The surface this nanobody is modelled to cover is mostly helical, a mix of charged side chains and small nonpolar patches bordered by loops. It belongs to a DNA binding HTH (helix-turn-helix) domain-containing protein from Pseudomonadota.

Target sequence: MHFAERFSLGVTTPAKTVPVPDDQATLPKRLERYEASLIRETLAAHNGDVQQTLESLGIPRKTFYDKMQRHGINRSDYKSEA

Starting nanobody: QVQLVESGGGLVQAGGSLRLSCGASGTSFIPNLMGWYRQASGKQRELVASITRLGIIRYADSVKGRFTISRDNAKNTVYLQMNSLKPEDTAVYYCKALLEIYYRLHPYWGQGTQVTVSS

Backbone model:
Amino acid sequence: MHFAERFSLGVTTPAKTVPVPDDQATLPKRLERYEASLIRETLAAHNGDVQQTLESLGIPRKTFYDKMQRHGINRSDYKSEA
Amino acid sequence: QVQLVESGGGLVQAGGSLRLSCGASGTSFIPNLMGWYRQASGKQRELVASITRLGIIRYADSVKGRFTISRDNAKNTVYLQMNSLKPEDTAVYYCKALLEIYYRLHPYWGQGTQVTVSS
């Protein structure tokens, strides 16, 4: 947020010239971020339980772990919510 | 300053119904997960029900078939319809929301609303 105004000189909309949250990002980039967000929230919903998470997401176990690694998601961060 | 405000608690006879509501204010983001936890006196806080933006719903085994969770994303509000209430449902019910901020889900909690089920 704090950079949006500084980098907007010469454009009618500030979003293109500032490294802000990717609300203006390409479709592949937006999908990648949305995928990570869905994995994180689904893990949270199941307290880190991998089997329940991958079943809810409808993806194979290998695919799930590959996505976890790519997005830097660690299931231990979602375990043991009281 | 995200705030969660619960409402709808109270005293009800066994077999009765209550509907809890919880509104999230202080954010324009739709919470990634909203849900209800409860804590009976002398016990640990336990999940009652949760619902994600995609509508992935989880219930505690003890409430399945009796309680229904839903959400209205336009109002950032989660509801818990509690039917066929039992004395063992007596607890303080807490609203929870998870919001993703910079790659991490952050929990927010309401102050709680008392539900008392008399026999």

All structures and binding outcomes here are computational estimates, and none has been measured. Residues are numbered sequentially along each chain, not by an antibody scheme. Mutations are always in the binder, in its loops CDR1, CDR2 and CDR3. Each design is made from and compared with the parent, the best design so far.

What happens when Ile56 in CDR2 changes to Trp and Leu105 in CDR3 to Thr? The design ranks lower. One mutation adds a bulky ring and the other shortens a nonpolar side chain, but neither this design nor the starting nanobody can be placed reliably on the target, so contacts cannot explain the result.

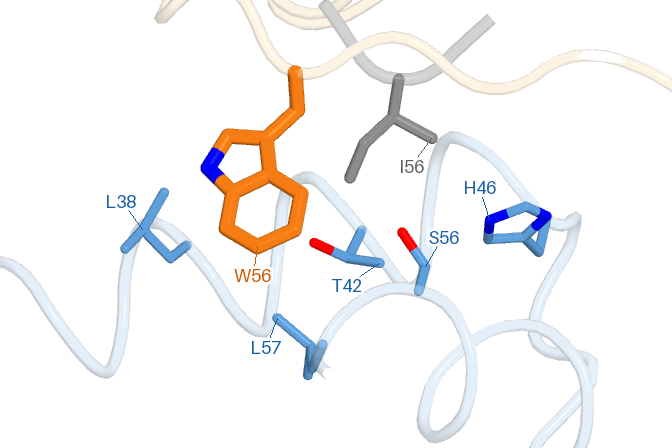
Ile56 to Trp near target Leu38, Thr42, His46, Ser56 and Leu57, with the old side chain gray, the new one orange and target residues blue. The close-ups each come from a single predicted structure, whose polar contacts are dashed; the text follows the consensus of the predictions, so the two can differ.

How does CDR3 take Leu98 to Pro with Tyr103 to Asp? The predicted effect is negative. Proline restricts the backbone and aspartate puts a short acid where a ring was, but with the binding geometry uncertain, neither can be singled out.

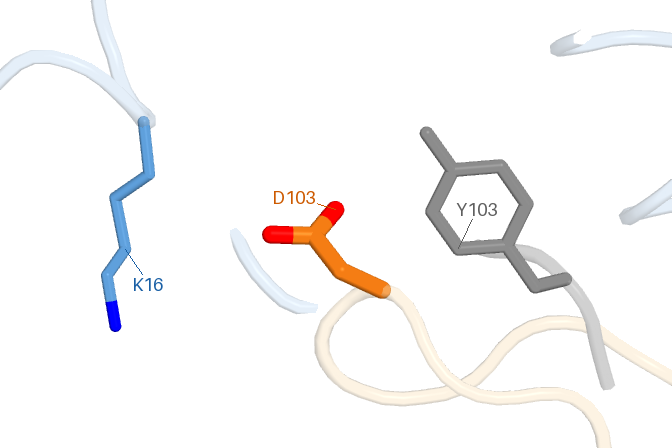
Tyr103 to Asp near target Lys16, with the old binder laid onto the new pose.

What about Arg53 to Asn and Ile56 to Leu, both in CDR2? Together they are predicted to weaken binding. The loop loses a positive charge and reshapes a nonpolar side chain, and no dependable interface emerges.

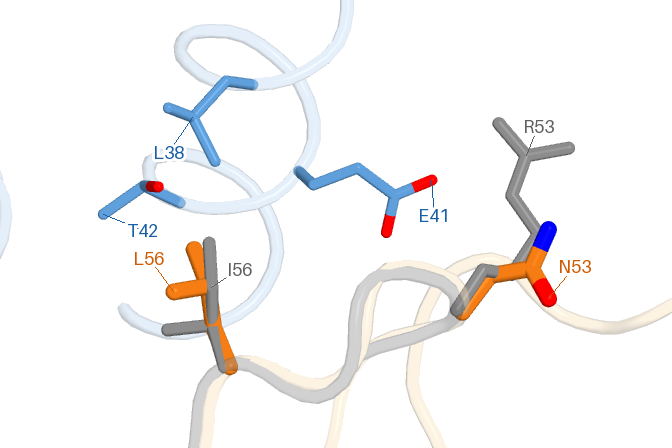
Arg53 to Asn and Ile56 to Leu near target Leu38, Glu41 and Thr42, with the old binder overlaid on the new pose.

What does Leu54 to Tyr do in CDR2? It ranks lower. Tyrosine is larger and adds a hydroxyl, but the binder's position is too uncertain to say what it meets.

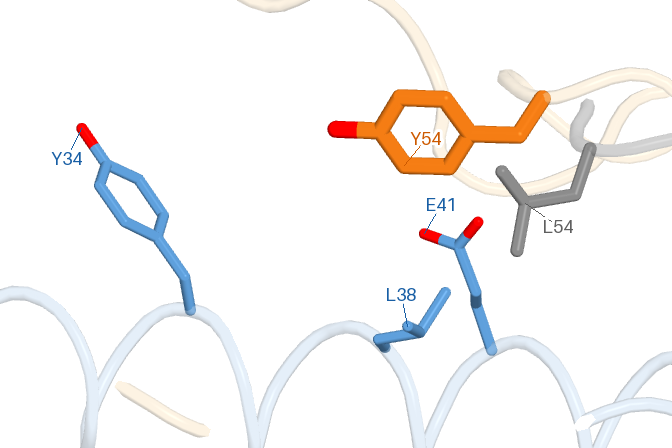
Leu54 to Tyr beside target Tyr34, Leu38 and Glu41.

How does Arg53 to Gly fare? Predicted binding weakens. Glycine removes the side chain and may loosen CDR2, though there are no trustworthy contacts to support that explanation.

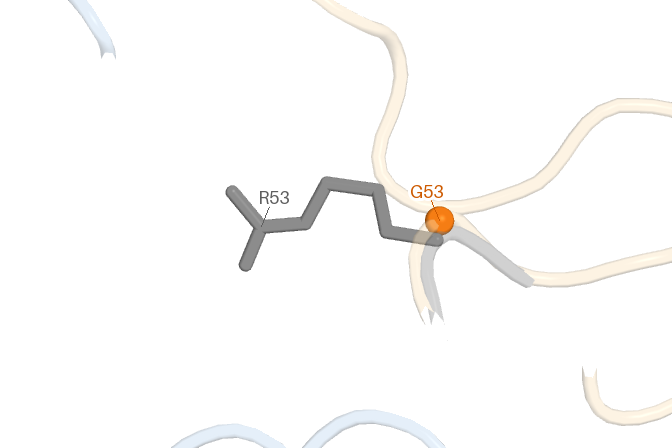
Arg53 to Gly, with the old binder laid onto the new pose and no target residue near enough to draw.

What follows from Ile56 to Asn in CDR2 with Glu100 to Leu in CDR3? The pair has a negative predicted effect. One position turns polar and the other loses its charge, while the way the binder docks stays unresolved.

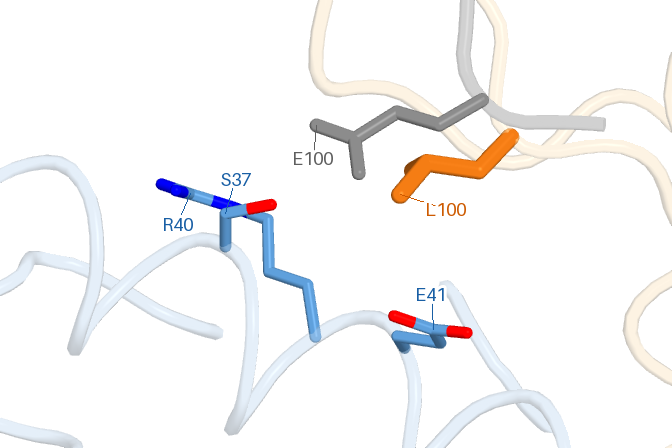
Glu100 to Leu near target Ser37, Arg40 and Glu41.

Where does Arg53 to Ile rank? Lower, so the starting nanobody is still the parent. A branched hydrocarbon replaces the long, charged side chain, again without an interface firm enough to interpret.

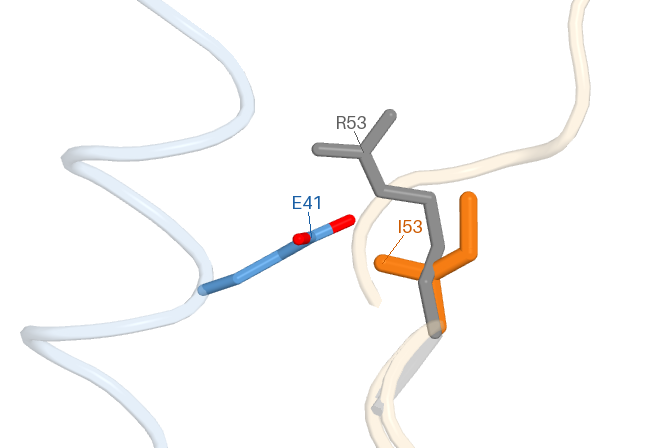
Arg53 to Ile near target Glu41, with the old binder overlaid on the new pose.

What does Tyr103 to Glu do in CDR3? It is predicted to strengthen binding, and this design becomes the parent. The binder now takes a credible position, with its Glu103 lying against target Arg40 and forming a salt bridge and a backbone hydrogen bond with it. Pairing opposite charges plausibly anchors the loop. The earlier aspartate had the same charge, but it is shorter and came with Leu98 to Pro, either of which could account for the difference.

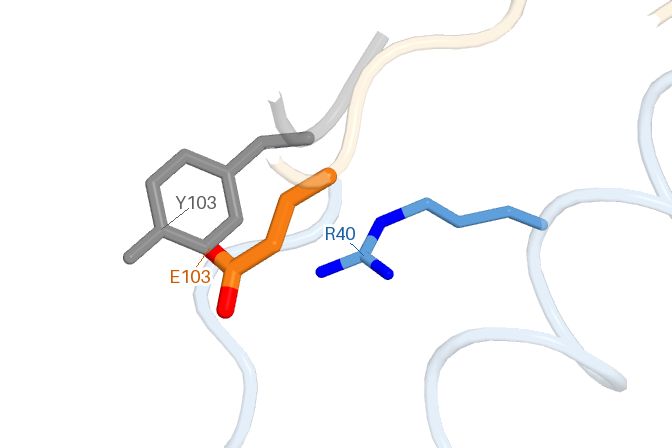
Tyr103 to Glu beside target Arg40.

What happens with Arg53 to Thr and Arg58 to Gln, both in CDR2? The design ranks higher, and both mutations are carried forward. Binder Arg53 had a hydrogen bond to target Ser37 and a salt bridge to target Glu41. Thr53 stays against Glu41 and hydrogen bonds to it through both side chain and backbone. At binder position 58, a hydrogen bond to the backbone of target Ala45 gives way to one with target His46.

The binder also shifts, and its Leu54 gains a backbone hydrogen bond to Glu41. A short side chain with a hydroxyl, which Asn, Gly and Ile lack, may let the loop settle around that acid. However, those variants had a different parent, and Thr53 cannot be credited apart from Gln58.

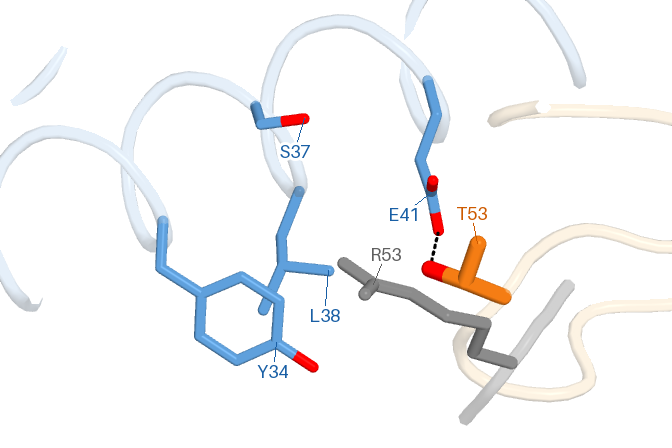
Arg53 to Thr among target Tyr34, Ser37, Leu38 and Glu41.

How does Leu33 to Met in CDR1 compare? It ranks far lower. The parent's Leu33 rests on target Ala45, whereas the variant has no reliable placement. Branched leucine may fit this small nonpolar patch better than the longer, more flexible methionine.

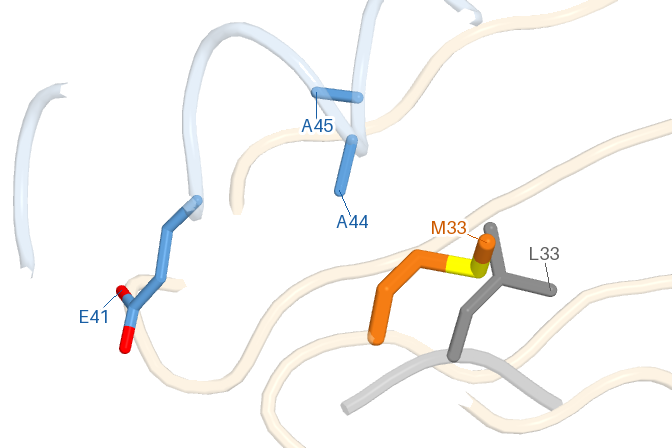
Leu33 to Met near target Glu41, Ala44 and Ala45.

What comes of Leu54 to Val in CDR2 with Glu100 to Trp in CDR3? The predicted effect is strongly negative. The parent's Leu54 leans on target Leu38 and makes a backbone hydrogen bond to target Glu41. Its Glu100 hydrogen bonds to target Ser37 and forms a salt bridge with target Arg40. Valine has less reach and tryptophan has no charge to offer arginine, so either could explain why the docking becomes uncertain.

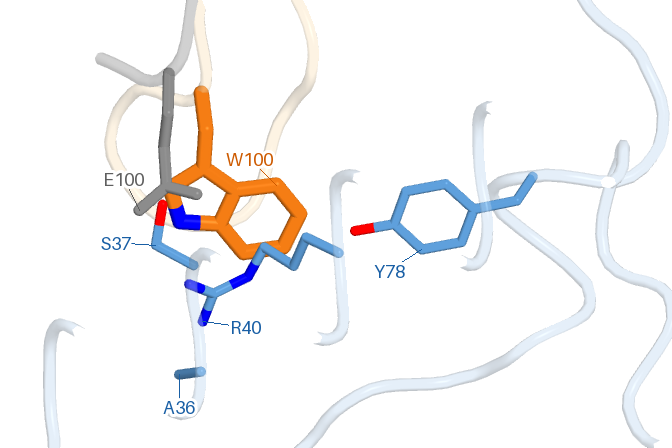
Glu100 to Trp near target Ala36, Ser37, Arg40 and Tyr78, with the variant laid onto the parent's pose.

What about Ser28 to Gln in CDR1 with Gln58 to Ala in CDR2? Binding is predicted to weaken sharply, and the interface is no longer well defined. Binder Ser28 has no consistent contact with the target, while Gln58 hydrogen bonds to target His46. Alanine's side chain cannot make that bond, so it is the likelier cause, although the pair does not isolate it.

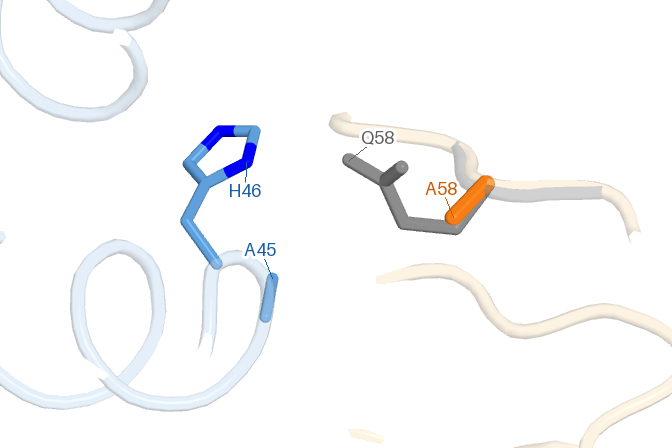
Gln58 to Ala near target Ala45 and His46, with the variant overlaid on the parent's pose.

What does Phe29 to Tyr do in CDR1? The design ranks much lower and loses its clear placement. The mutation adds only a hydroxyl, and the parent's Phe29 makes no persistent target contact, so the contacts leave this result unexplained.

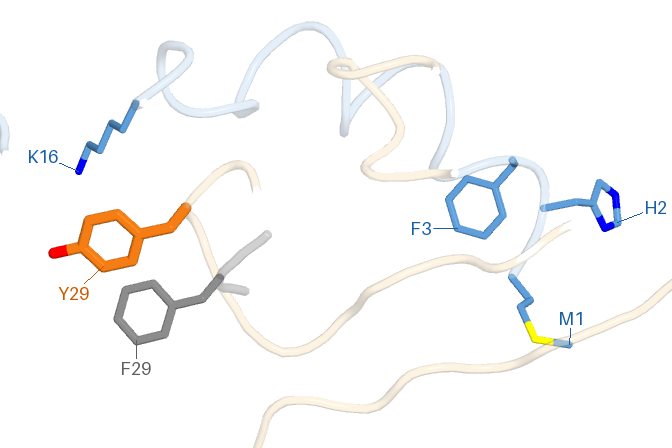
Phe29 to Tyr near target Met1, His2, Phe3 and Lys16.

How do Asn32 to Gln in CDR1 and Gln58 to Ser in CDR2 fare together? They have a large negative predicted effect. The parent's Asn32 sits against target Glu41 and hydrogen bonds to it and to Ser37, while its Gln58 reaches target His46. The variant cannot be positioned with confidence. Both replacements are polar, but one is longer and one shorter, suggesting that hydrogen bonding groups also need suitable reach.

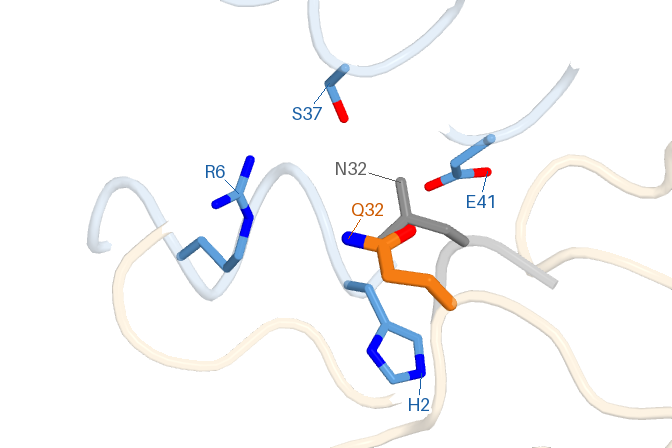
Asn32 to Gln near target His2, Arg6, Ser37 and Glu41.

What is the effect of Ile56 to Val in CDR2? It is predicted to weaken binding greatly. Binder Ile56 nestles against target Thr42 and Ser56, and with valine the binding geometry becomes doubtful. Valine is only one carbon smaller, so this parent may depend on the packing that carbon provides.

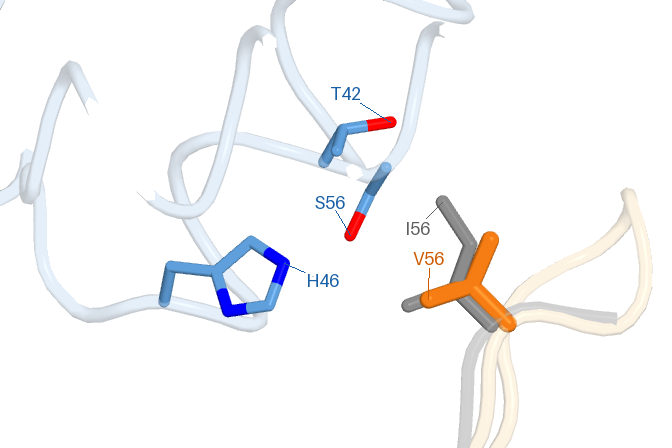
Ile56 to Val near target Thr42, His46 and Ser56, with the variant laid onto the parent's pose.

How does CDR2 take Thr52 to Phe with Ile56 to Asp? This design ranks far lower. The parent's Thr52 touches and hydrogen bonds to target Glu41, and phenylalanine trades its hydroxyl for a bulky ring. Aspartate puts a charge where Ile56 meets target Thr42 and Ser56. Either change could disrupt the fit, and the variant yields no dependable contacts to distinguish them.

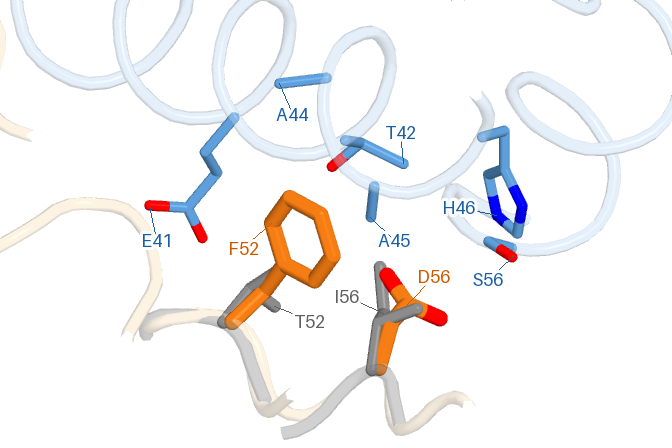
Thr52 to Phe and Ile56 to Asp near target Glu41, Thr42, Ala45, His46 and Ser56, with the variant overlaid on the parent's pose.

What happens when Asn32 to Arg in CDR1 comes with Ile56 to Val in CDR2? The predicted effect is positive, and both mutations pass into the new parent. Binder Arg32 still lies against target Glu41, but a salt bridge to it replaces asparagine's hydrogen bonds to Ser37 and Glu41. Binder Val56 keeps contact with target Ser56 and loses Thr42. The nanobody shifts, bringing its Leu33 against target Ala44.

Since Ile56 to Val alone ranks far lower on the same parent, the recovery can be attributed to Arg32, probably through its charge pairing. Whether valine helps in this setting or is merely tolerated is unknown.

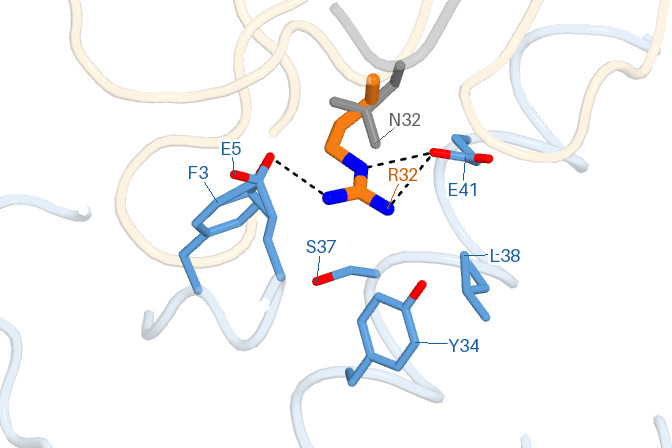
Asn32 to Arg among target Phe3, Glu5, Tyr34, Ser37, Leu38 and Glu41.

Where does Arg32 to His in CDR1 with Glu100 to Ser in CDR3 rank? Far lower, and the parent stays. Histidine is shorter than arginine and mostly neutral, so it is unlikely to keep the salt bridge to target Glu41. Serine lacks the charge that pairs Glu100 with target Arg40 and may not reach target Ser37. Either loss could explain why this variant has no convincing placement.

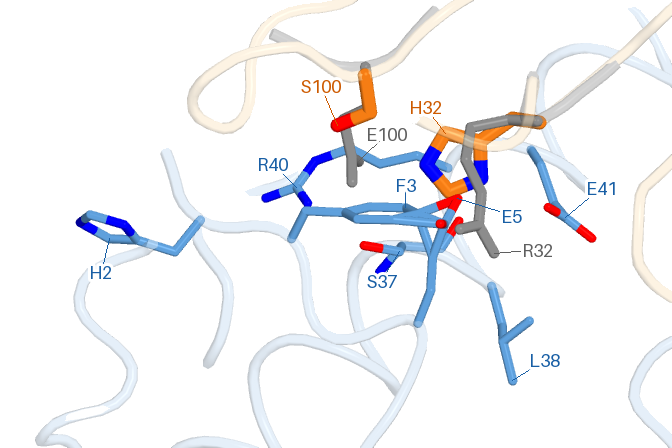
Arg32 to His and Glu100 to Ser near target Glu5, Ser37, Leu38, Arg40 and Glu41, with the variant laid onto the parent's pose.

The best design overall carries Asn32 to Arg, Arg53 to Thr, Ile56 to Val, Arg58 to Gln and Tyr103 to Glu. It ranks far higher than the starting nanobody, and its interface is predicted with moderate confidence.

Final sequence: QVQLVESGGGLVQAGGSLRLSCGASGTSFIPRLMGWYRQASGKQRELVASITTLGVIQYADSVKGRFTISRDNAKNTVYLQMNSLKPEDTAVYYCKALLEIYERLHPYWGQGTQVTVSS

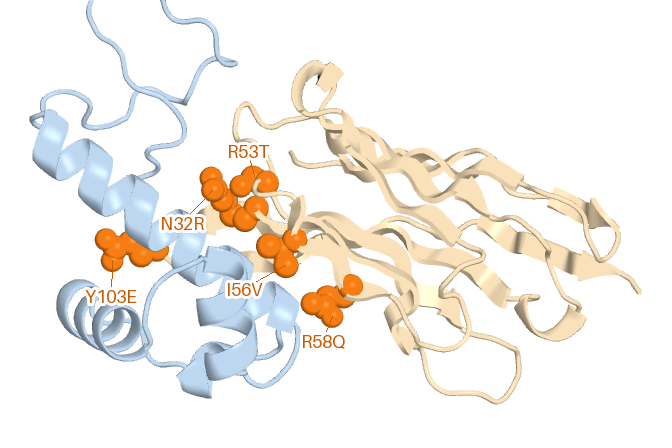
The whole final complex, with the target pale blue, the binder pale orange and side chains that differ from the start as orange spheres.

The predictions favor a binder that complements the target's neighboring opposite charges, Arg40 and Glu41. Facing Arg40, they favor glutamate at binder positions 100 and 103. In the final model Glu100 makes the salt bridge and hydrogen bonds to target Ser37, while Glu103 keeps its packing and backbone hydrogen bond but no longer shows a salt bridge. Around Glu41, they favor a long, positive side chain at binder position 32 and small threonines at 52 and 53, with backbone hydrogen bonds from 53 and 54.

Beyond that center, the favored binder has branched nonpolar side chains: Leu33 on target Ala44 and Ala45, Leu54 on target Leu38, Val56 on target Ser56, and Leu105 on target Arg40 and Tyr78. Its Gln58 supplies a polar group that reaches target His46. The final model also places binder Phe29 on target Val18 and Pro19, binder Tyr102 on target Met1, and binder Lys96 in a salt bridge with target Glu81, though no mutation tests positions 96 or 102.

The predictions disfavor methionine at binder position 33, tyrosine at 29, and valine at 56 without Arg32. Less directly, because these mutations come in pairs, they argue against removing the acid at 100, shrinking Gln58 or Leu54, and putting a large ring at 52.